The target is a galactoside O-acetyltransferase from Bacillota: MHKIQRLVGKLILTIQYKFEEMAGVYNSSIVNNLAGNAFISGKVKLQYPEHIMIGSNSYVNGGQLIASPNAYIKIGKNCLISYNVHLRTDMHFYKDRKVLIREQGNKEADIIIGDDVWIGYGAQILGGVTLGDGCVIGAGAVVTKDVMPYEVVVGGGQ

The starting design is an 85-residue minibinder: MGKVSVKELLKNPELLQEIAEEFTELSDEELYEEVRETVEEADAEELAQLIAQIFARTRGLSPKERMKYWRVMTFFSMVFMELRS

Here is the predicted structure of the unmutated complex.
């Protein structure tokens, strides 16, 4: 490996970090950043950011925050939402073929996350779920039901 | 430190506190290797409980100090998922 190639590689990574940081500043500014000091990484995909609220000192490191026209994502204070985490307020009704899509309907429901919540790497939170204060969502968990305050949820369907 | 398991850490809160604190000072490469060894035989419940204990400890810390422990927790979560993928 040539010295010049190594130096160029380092420069590329530095530039990529700067772009990601700037995208994070943008992401953090287009949601309802209630205290102005929460941070949403540039790696996070946002939809309907006007329906996303995030409280003081909360961080979203990666994944997707997908709100919808009739539902909100509300995140309390002092939360850490890890990487590859999916929060989605709309139920994507599986197209049981084109004919049946309208018959299945389209469901939207809020996601409400309390204060001091940890959401682990790769977790998914479905619409209509409330995560109680202080709860811990384990890595890879798929959360389909409300989680009580200070409850620890392990992967595999809670 | 490379042979301490999640089970051992869950049984010994003082050791867990010491190890978590030490891990905050490691480089990303060092942290990855230590975490990889630590979680190698853990199951999802054990890891979730470990994370919960570390997370509880961050309450009351300054935002800057909390980020150090949250970084450690993130590595535990990420590496665990990587080893099971």
């Amino acid at each position: 490996m040539h010295k010049i190639q190594r130096l160029v590689g380092k420069l590329i990574l530095t530039i990529q970090y700067k772009f990601e940081e700037m995208a994070g500043v943008y992401n953090s500014s287009i949601v309802n950043n209630l205290a102005g000091n929460a941070f949403i990484s540039g790696k996070v995909k946002l939809q309907y950011p006007e329906h996303i609220m995030i409280g003081s000192n909360s961080y979203v490191n990666g994944g997707q925050l997908i709100a919808s026209p009739n539902a909100y994502i509300k995140i309390g204070k002092n939360c850490l939402i890890s990487y590859n985490v999916h929060l989605r307020t709309d139920m994507h009704f599986y197209k049981d073929r084109k004919v049946l899509i309208r018959e299945q309907g389209n469901k939207e429901a809020d996601i409400i996350i309390g204060d001091d919540v940890w959401i682990g790497y790769g977790a998914q939170i479905l619409g209509g779920v409330t995560l109680g204060d202080g709860c811990v969502i384990g890595a890879g968990a798929v959360v389909t039901k409300d989680v009580m305050p200070y409850e620890v949820v392990v992967g595999g369907g809670q | 430190m490379g042979k301490v398991s999640v089970k051992e850490l869950l049984k010994n809160p003082e050791l867990l506190q010491e190890i978590a604190e030490e891990f905050t000072e490691l480089s990303d490469e060092e942290l990855y290797e230590e975490v990889r060894e630590t979680v190698e035989e853990a199951d999802a419940e054990e890891l979730a409980q470990l994370i919960a204990q570390i997370f509880a400890r961050t309450r009351g810390l300054s935002p800057k100090e909390r980020m150090k422990y949250w970084r450690v927790m993130t590595f535990f979560s990420m590496v665990f998922m990587e080893l099971r993928s």

The site is a patch of target loops, which the binder meets mainly with helices 4 and 5. Helix 4 lies against the target's D116, V117, W118, V136 and V154. Helix 5 runs from the target's Y59 and N78, past L80, Y83 and W118, to Y121, A139 and G140.

Every structure and outcome here comes from computation, not measurement. Each design mutates the parent sequence, meaning the best binder up to that point, and is compared with it.

## Design 1: L47E

L47E probably leaves the binder holding the target much more tightly. The leucine, on helix 4, has no consistent contact with the target, while the glutamate hydrogen bonds to the backbone of target A139. Loops often leave backbone groups exposed, and giving one a polar partner is a likely source of the gain. Binder A48 also picks up target V154, though binder S77 loses some contact with target Y121. L47E joins the parent sequence.

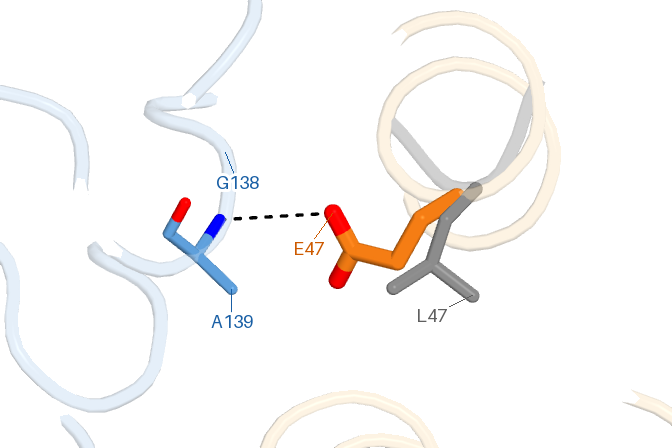
L47E beside target G138 and A139, with the old side chain gray, the new one orange and target residues blue. Dashes in these pictures mark polar contacts in a single prediction; the text goes by what most predictions agree on, which may be fewer bonds.

## Design 2: E45K

E45K: a much worse binder, by prediction. Both side chains rest against target V154 from helix 4, so the local contact doesn't explain the drop. Elsewhere, binder E47 loses its bond to target A139, and binder R66 loses contacts with target N78. Reversing the charge may shift how the binder sits. The parent keeps E45.

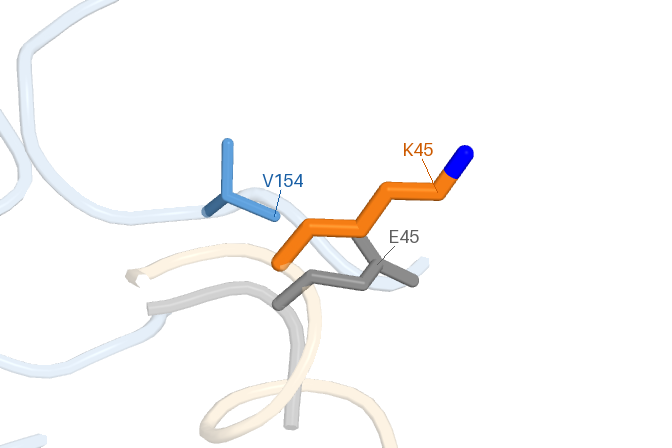
E45K next to target V154.

## Design 3: W70V

When you put W70V into the binder, predicted affinity falls. The tryptophan reaches from helix 5 across the target's Y59, N78 and L80. Valine keeps L80 and meets S82 and W118 instead, but is probably too small to replace the broad ring. Binder R59 gains a salt bridge to target D116, while binder E47 and S77 both lose their bonds to the target backbone. W70 stays.

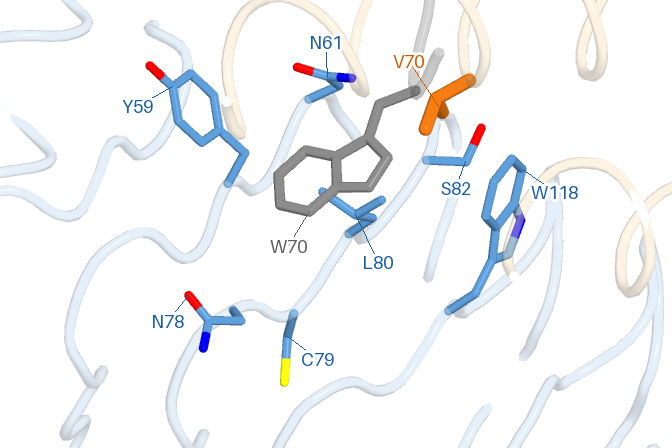
W70V among target Y59, N78, L80, S82 and W118.

## Design 4: T74E

The T74E variant is expected to bind more strongly than the parent. Threonine, on helix 5, touches only target Y83. Glutamate keeps that contact, hydrogen bonds to target N61 and S82, and also lies against W118. Its extra length seems to bring the carboxylate within reach of polar partners while its carbon stem fits by the aromatic rings. T74E is carried forward.

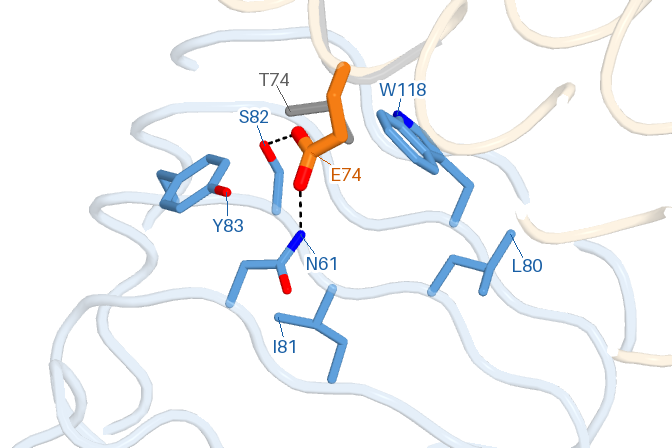
T74E with target N61, S82, Y83 and W118.

## Design 5: Q49L

Placed in the parent, Q49L leaves predicted binding about where it was. Glutamine and leucine both just graze target V152 from helix 4. A greasier side chain presumably earns little when so little of it meets the target. The parent keeps Q49.

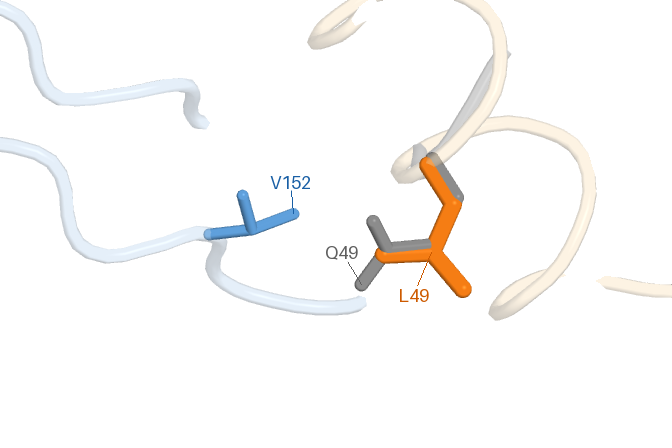
Q49L near target V152.

## Design 6: E47F

E47F probably loosens the binder's grip a great deal. The phenylalanine ring cannot make glutamate's hydrogen bond to the backbone of target A139, and it only brushes that residue. Binder E74 also loses contact with target W118. Bulk appears to be a poor substitute for a polar partner here, and E47 stays.

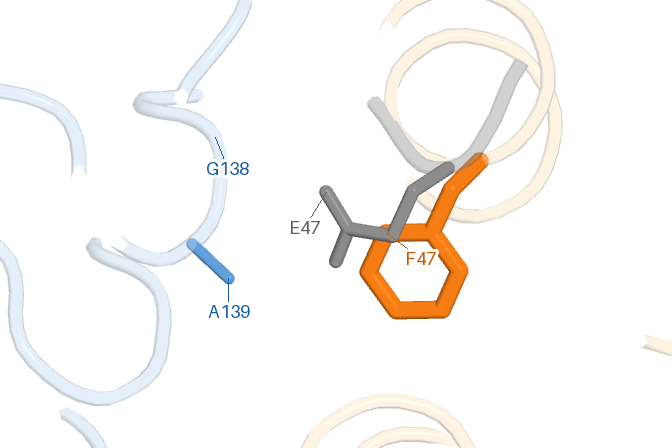
E47F beside target G138 and A139.

## Design 7: S77I

S77I: predicted to be a far weaker binder. The serine on helix 5 sits against target W118 and hydrogen bonds to the backbone of Y121. The mutant cannot be placed reliably on the target, so its contacts are unknown. Isoleucine lacks the hydroxyl and adds branched bulk, and either could matter so close to the target backbone. S77 is kept.

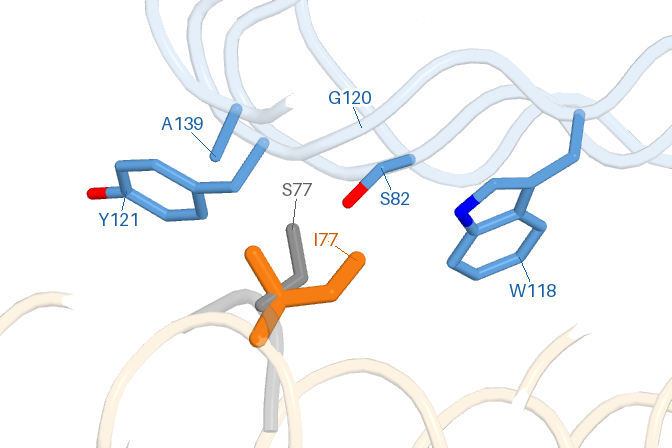
S77I with target W118, G120 and Y121.

## Design 8: E74S and F80P

With E74S and F80P together in helix 5, computed affinity falls sharply. In the parent, E74 bonds to target N61 and S82, while binder F80 only skims target A139. The mutant yields no trustworthy bound structure. Serine may be too short to keep those bonds, and proline tends to disrupt helices, but the two effects can't be separated. Neither mutation is kept.

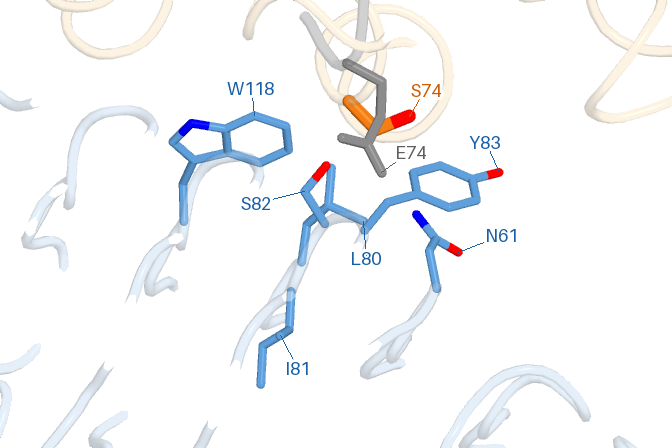
E74S among target N61, S82, Y83 and W118.

## Design 9: E47L

The E47L variant is predicted to bind less strongly than the parent. Restoring the original leucine removes the bond to target A139 and leaves no lasting contact in its place. New contacts from binder Q49 to target V152 and binder M78 to target Y83 don't make up the difference. Glutamate's advantage evidently persists with E74 present, so it stays.

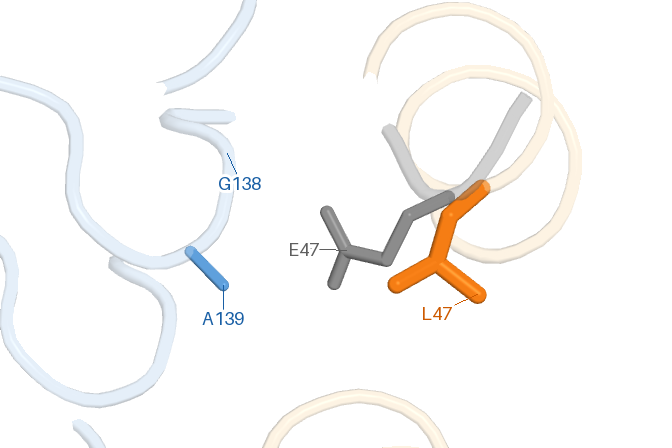
E47L beside target G138 and A139.

## Design 10: V39I and I51M

V39I and I51M, added to the parent, shift modelled binding favorably. Position 39, on helix 3, makes no regular contact with the target as either residue. Position 51, on helix 4, leans on target W118 before and after, and binder W70 gains contact with target C79. Flexible methionine may fit the W118 ring better, or I39 may adjust the binder's own packing, but neither is tested alone. Both enter the parent sequence.

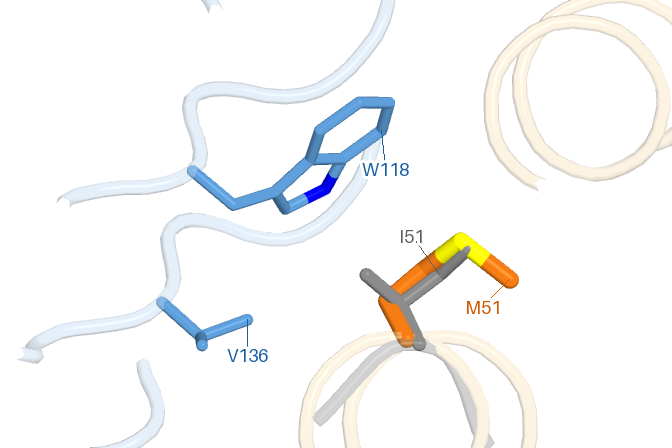
I51M with target W118 and V136.

## Design 11: Q49K and E74F

Q49K with E74F probably leaves the binder much less tightly bound. The parent's Q49 is marginal to target V152, whereas E74 bonds to target N61 and S82 and nestles among L80, Y83 and W118. The mutant's position on the target is too uncertain to read contacts from. Replacing the carboxylate with a bulky ring is a plausible cause, though the lysine could contribute. Both are dropped.

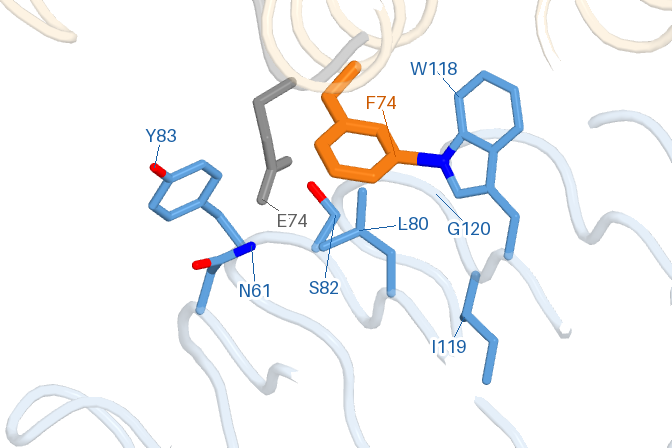
E74F among target N61, L80, S82, Y83 and W118.

## Design 12: M67S

M67S: essentially no change in predicted binding. The methionine on helix 5 touches target Y59, and the shorter serine gives that up. The contact seems dispensable, perhaps because binder W70 also covers Y59 in the parent. With nothing gained, M67 stays.

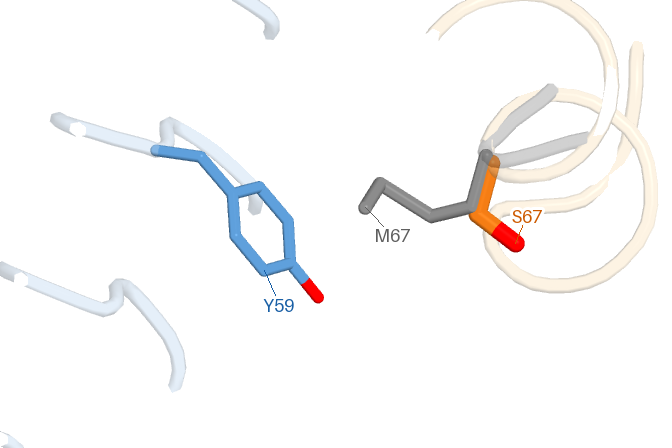
M67S near target Y59.

## Design 13: M73Y

When you put M73Y into helix 5, expected affinity drops steeply. Tyrosine meets target W118 just as methionine does. However, binder W70 loses target N78 and C79, and binder E47 sits less closely against target A139. Despite new contacts with target V152 and Y121, the larger, stiffer side chain may be nudging the binder out of its fit. M73 is kept.

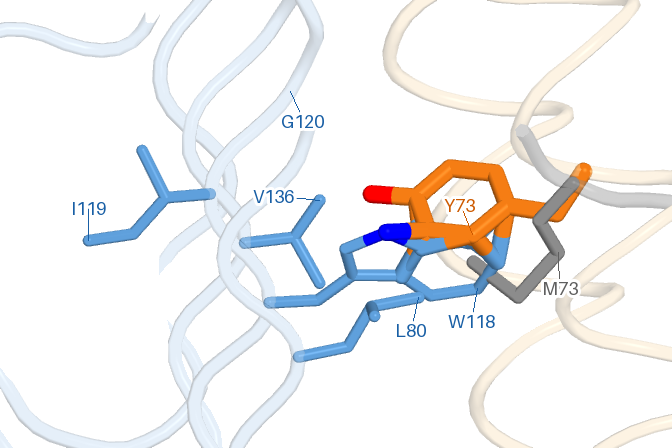
M73Y with target L80, W118 and V136.

## Design 14: F55Q

The F55Q variant binds less strongly than the parent in the prediction. Phenylalanine, on helix 4, covers the target's D116, V117 and W118. Glutamine hydrogen bonds to D116 and still touches W118, but loses V117, and binder W70 slips off target Y59. Here a new hydrogen bond apparently doesn't repay the loss of a broad nonpolar face. F55 stays.

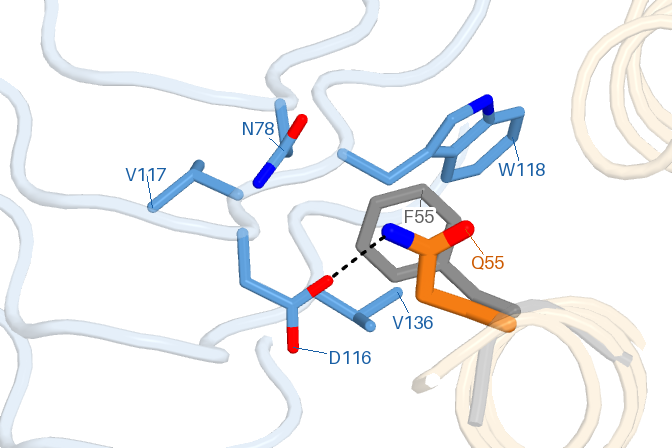
F55Q against target D116, V117 and W118.

## Design 15: E45G and E74A

Together, E45G and E74A shift predicted binding unfavorably. Glycine hardly reaches target V154. Alanine loses the bonds to target N61 and S82 and keeps only the contact with Y83, much like the original threonine. That echoes design 4, but glycine can also destabilize a helix, so the loss can't be pinned on one mutation. The parent keeps both glutamates.

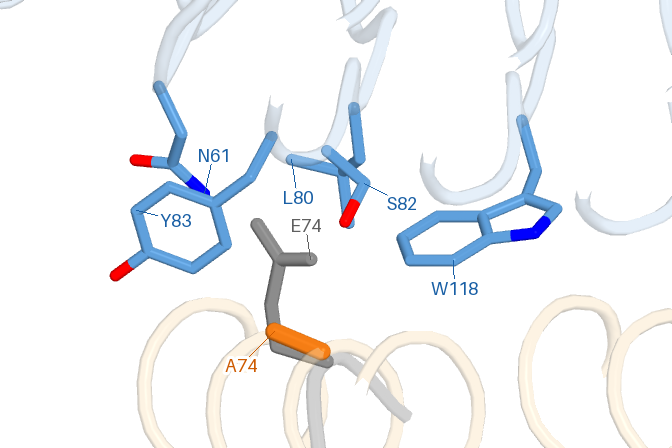
E74A among target N61, L80, S82, Y83 and W118.

## Design 16: E45Y

E45Y probably leaves the binder holding the target about as tightly. Tyrosine takes over the contact with target V154, and binder A52 gains one with target V152. Position 45 therefore doesn't seem to need a negative charge, which suggests that lysine's earlier cost came from adding a positive one. The parent is unchanged.

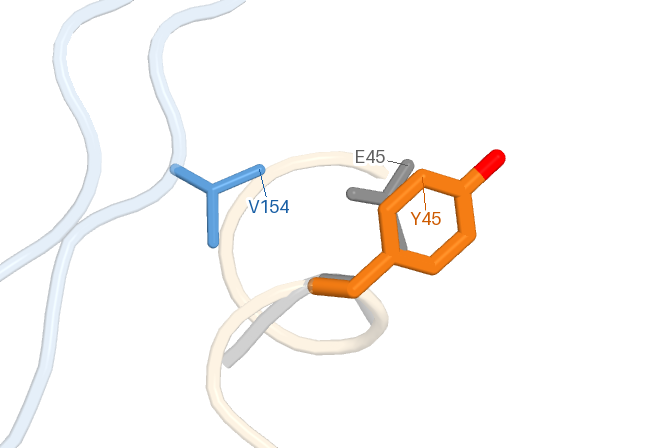
E45Y next to target V154.

## What this target wants

The best sequence is design 10, which carries V39I, L47E, I51M and T74E and is predicted to bind far better than the start: MGKVSVKELLKNPELLQEIAEEFTELSDEELYEEVRETIEEADAEEEAQLMAQIFARTRGLSPKERMKYWRVMEFFSMVFMELRS

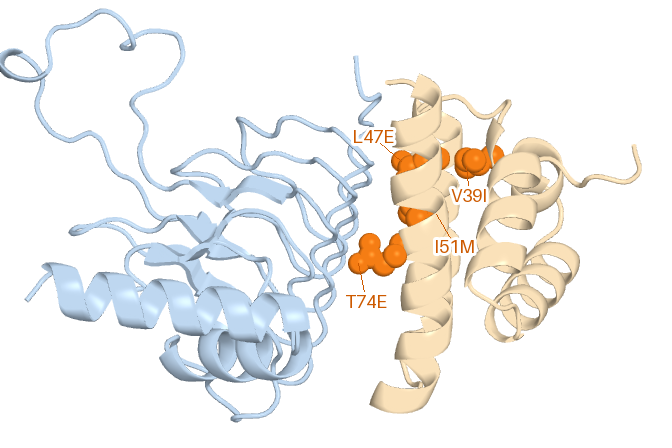
The final complex, with the target pale blue, the binder pale orange and side chains that differ from the start as orange spheres.

The predictions favor a nonpolar cover for target W118, with well-placed hydrogen bonds around it. On the binder, M51, F55 and M73 supply that cover, and W70 spans the target's Y59, N78, C79 and L80. They favor large aromatics at 55 and 70 and flexible methionine over tyrosine at 73. Methionine at 51 is supported only in combination with I39.

Three polar binder positions stand out. Glutamate at 47 reaches the backbone of target A139, glutamate at 74 pairs with target N61 and S82, and a small serine at 77 bonds to the backbone of target Y121. Binder positions 49 and 67 look more forgiving, and 45 accepts glutamate or tyrosine.

The predictions argue against nonpolar replacements at 47 or 77, lysine at 45, and giving up the rings at 55 or 70. Every design that replaces E74 is also predicted to bind worse, although each carries a second mutation.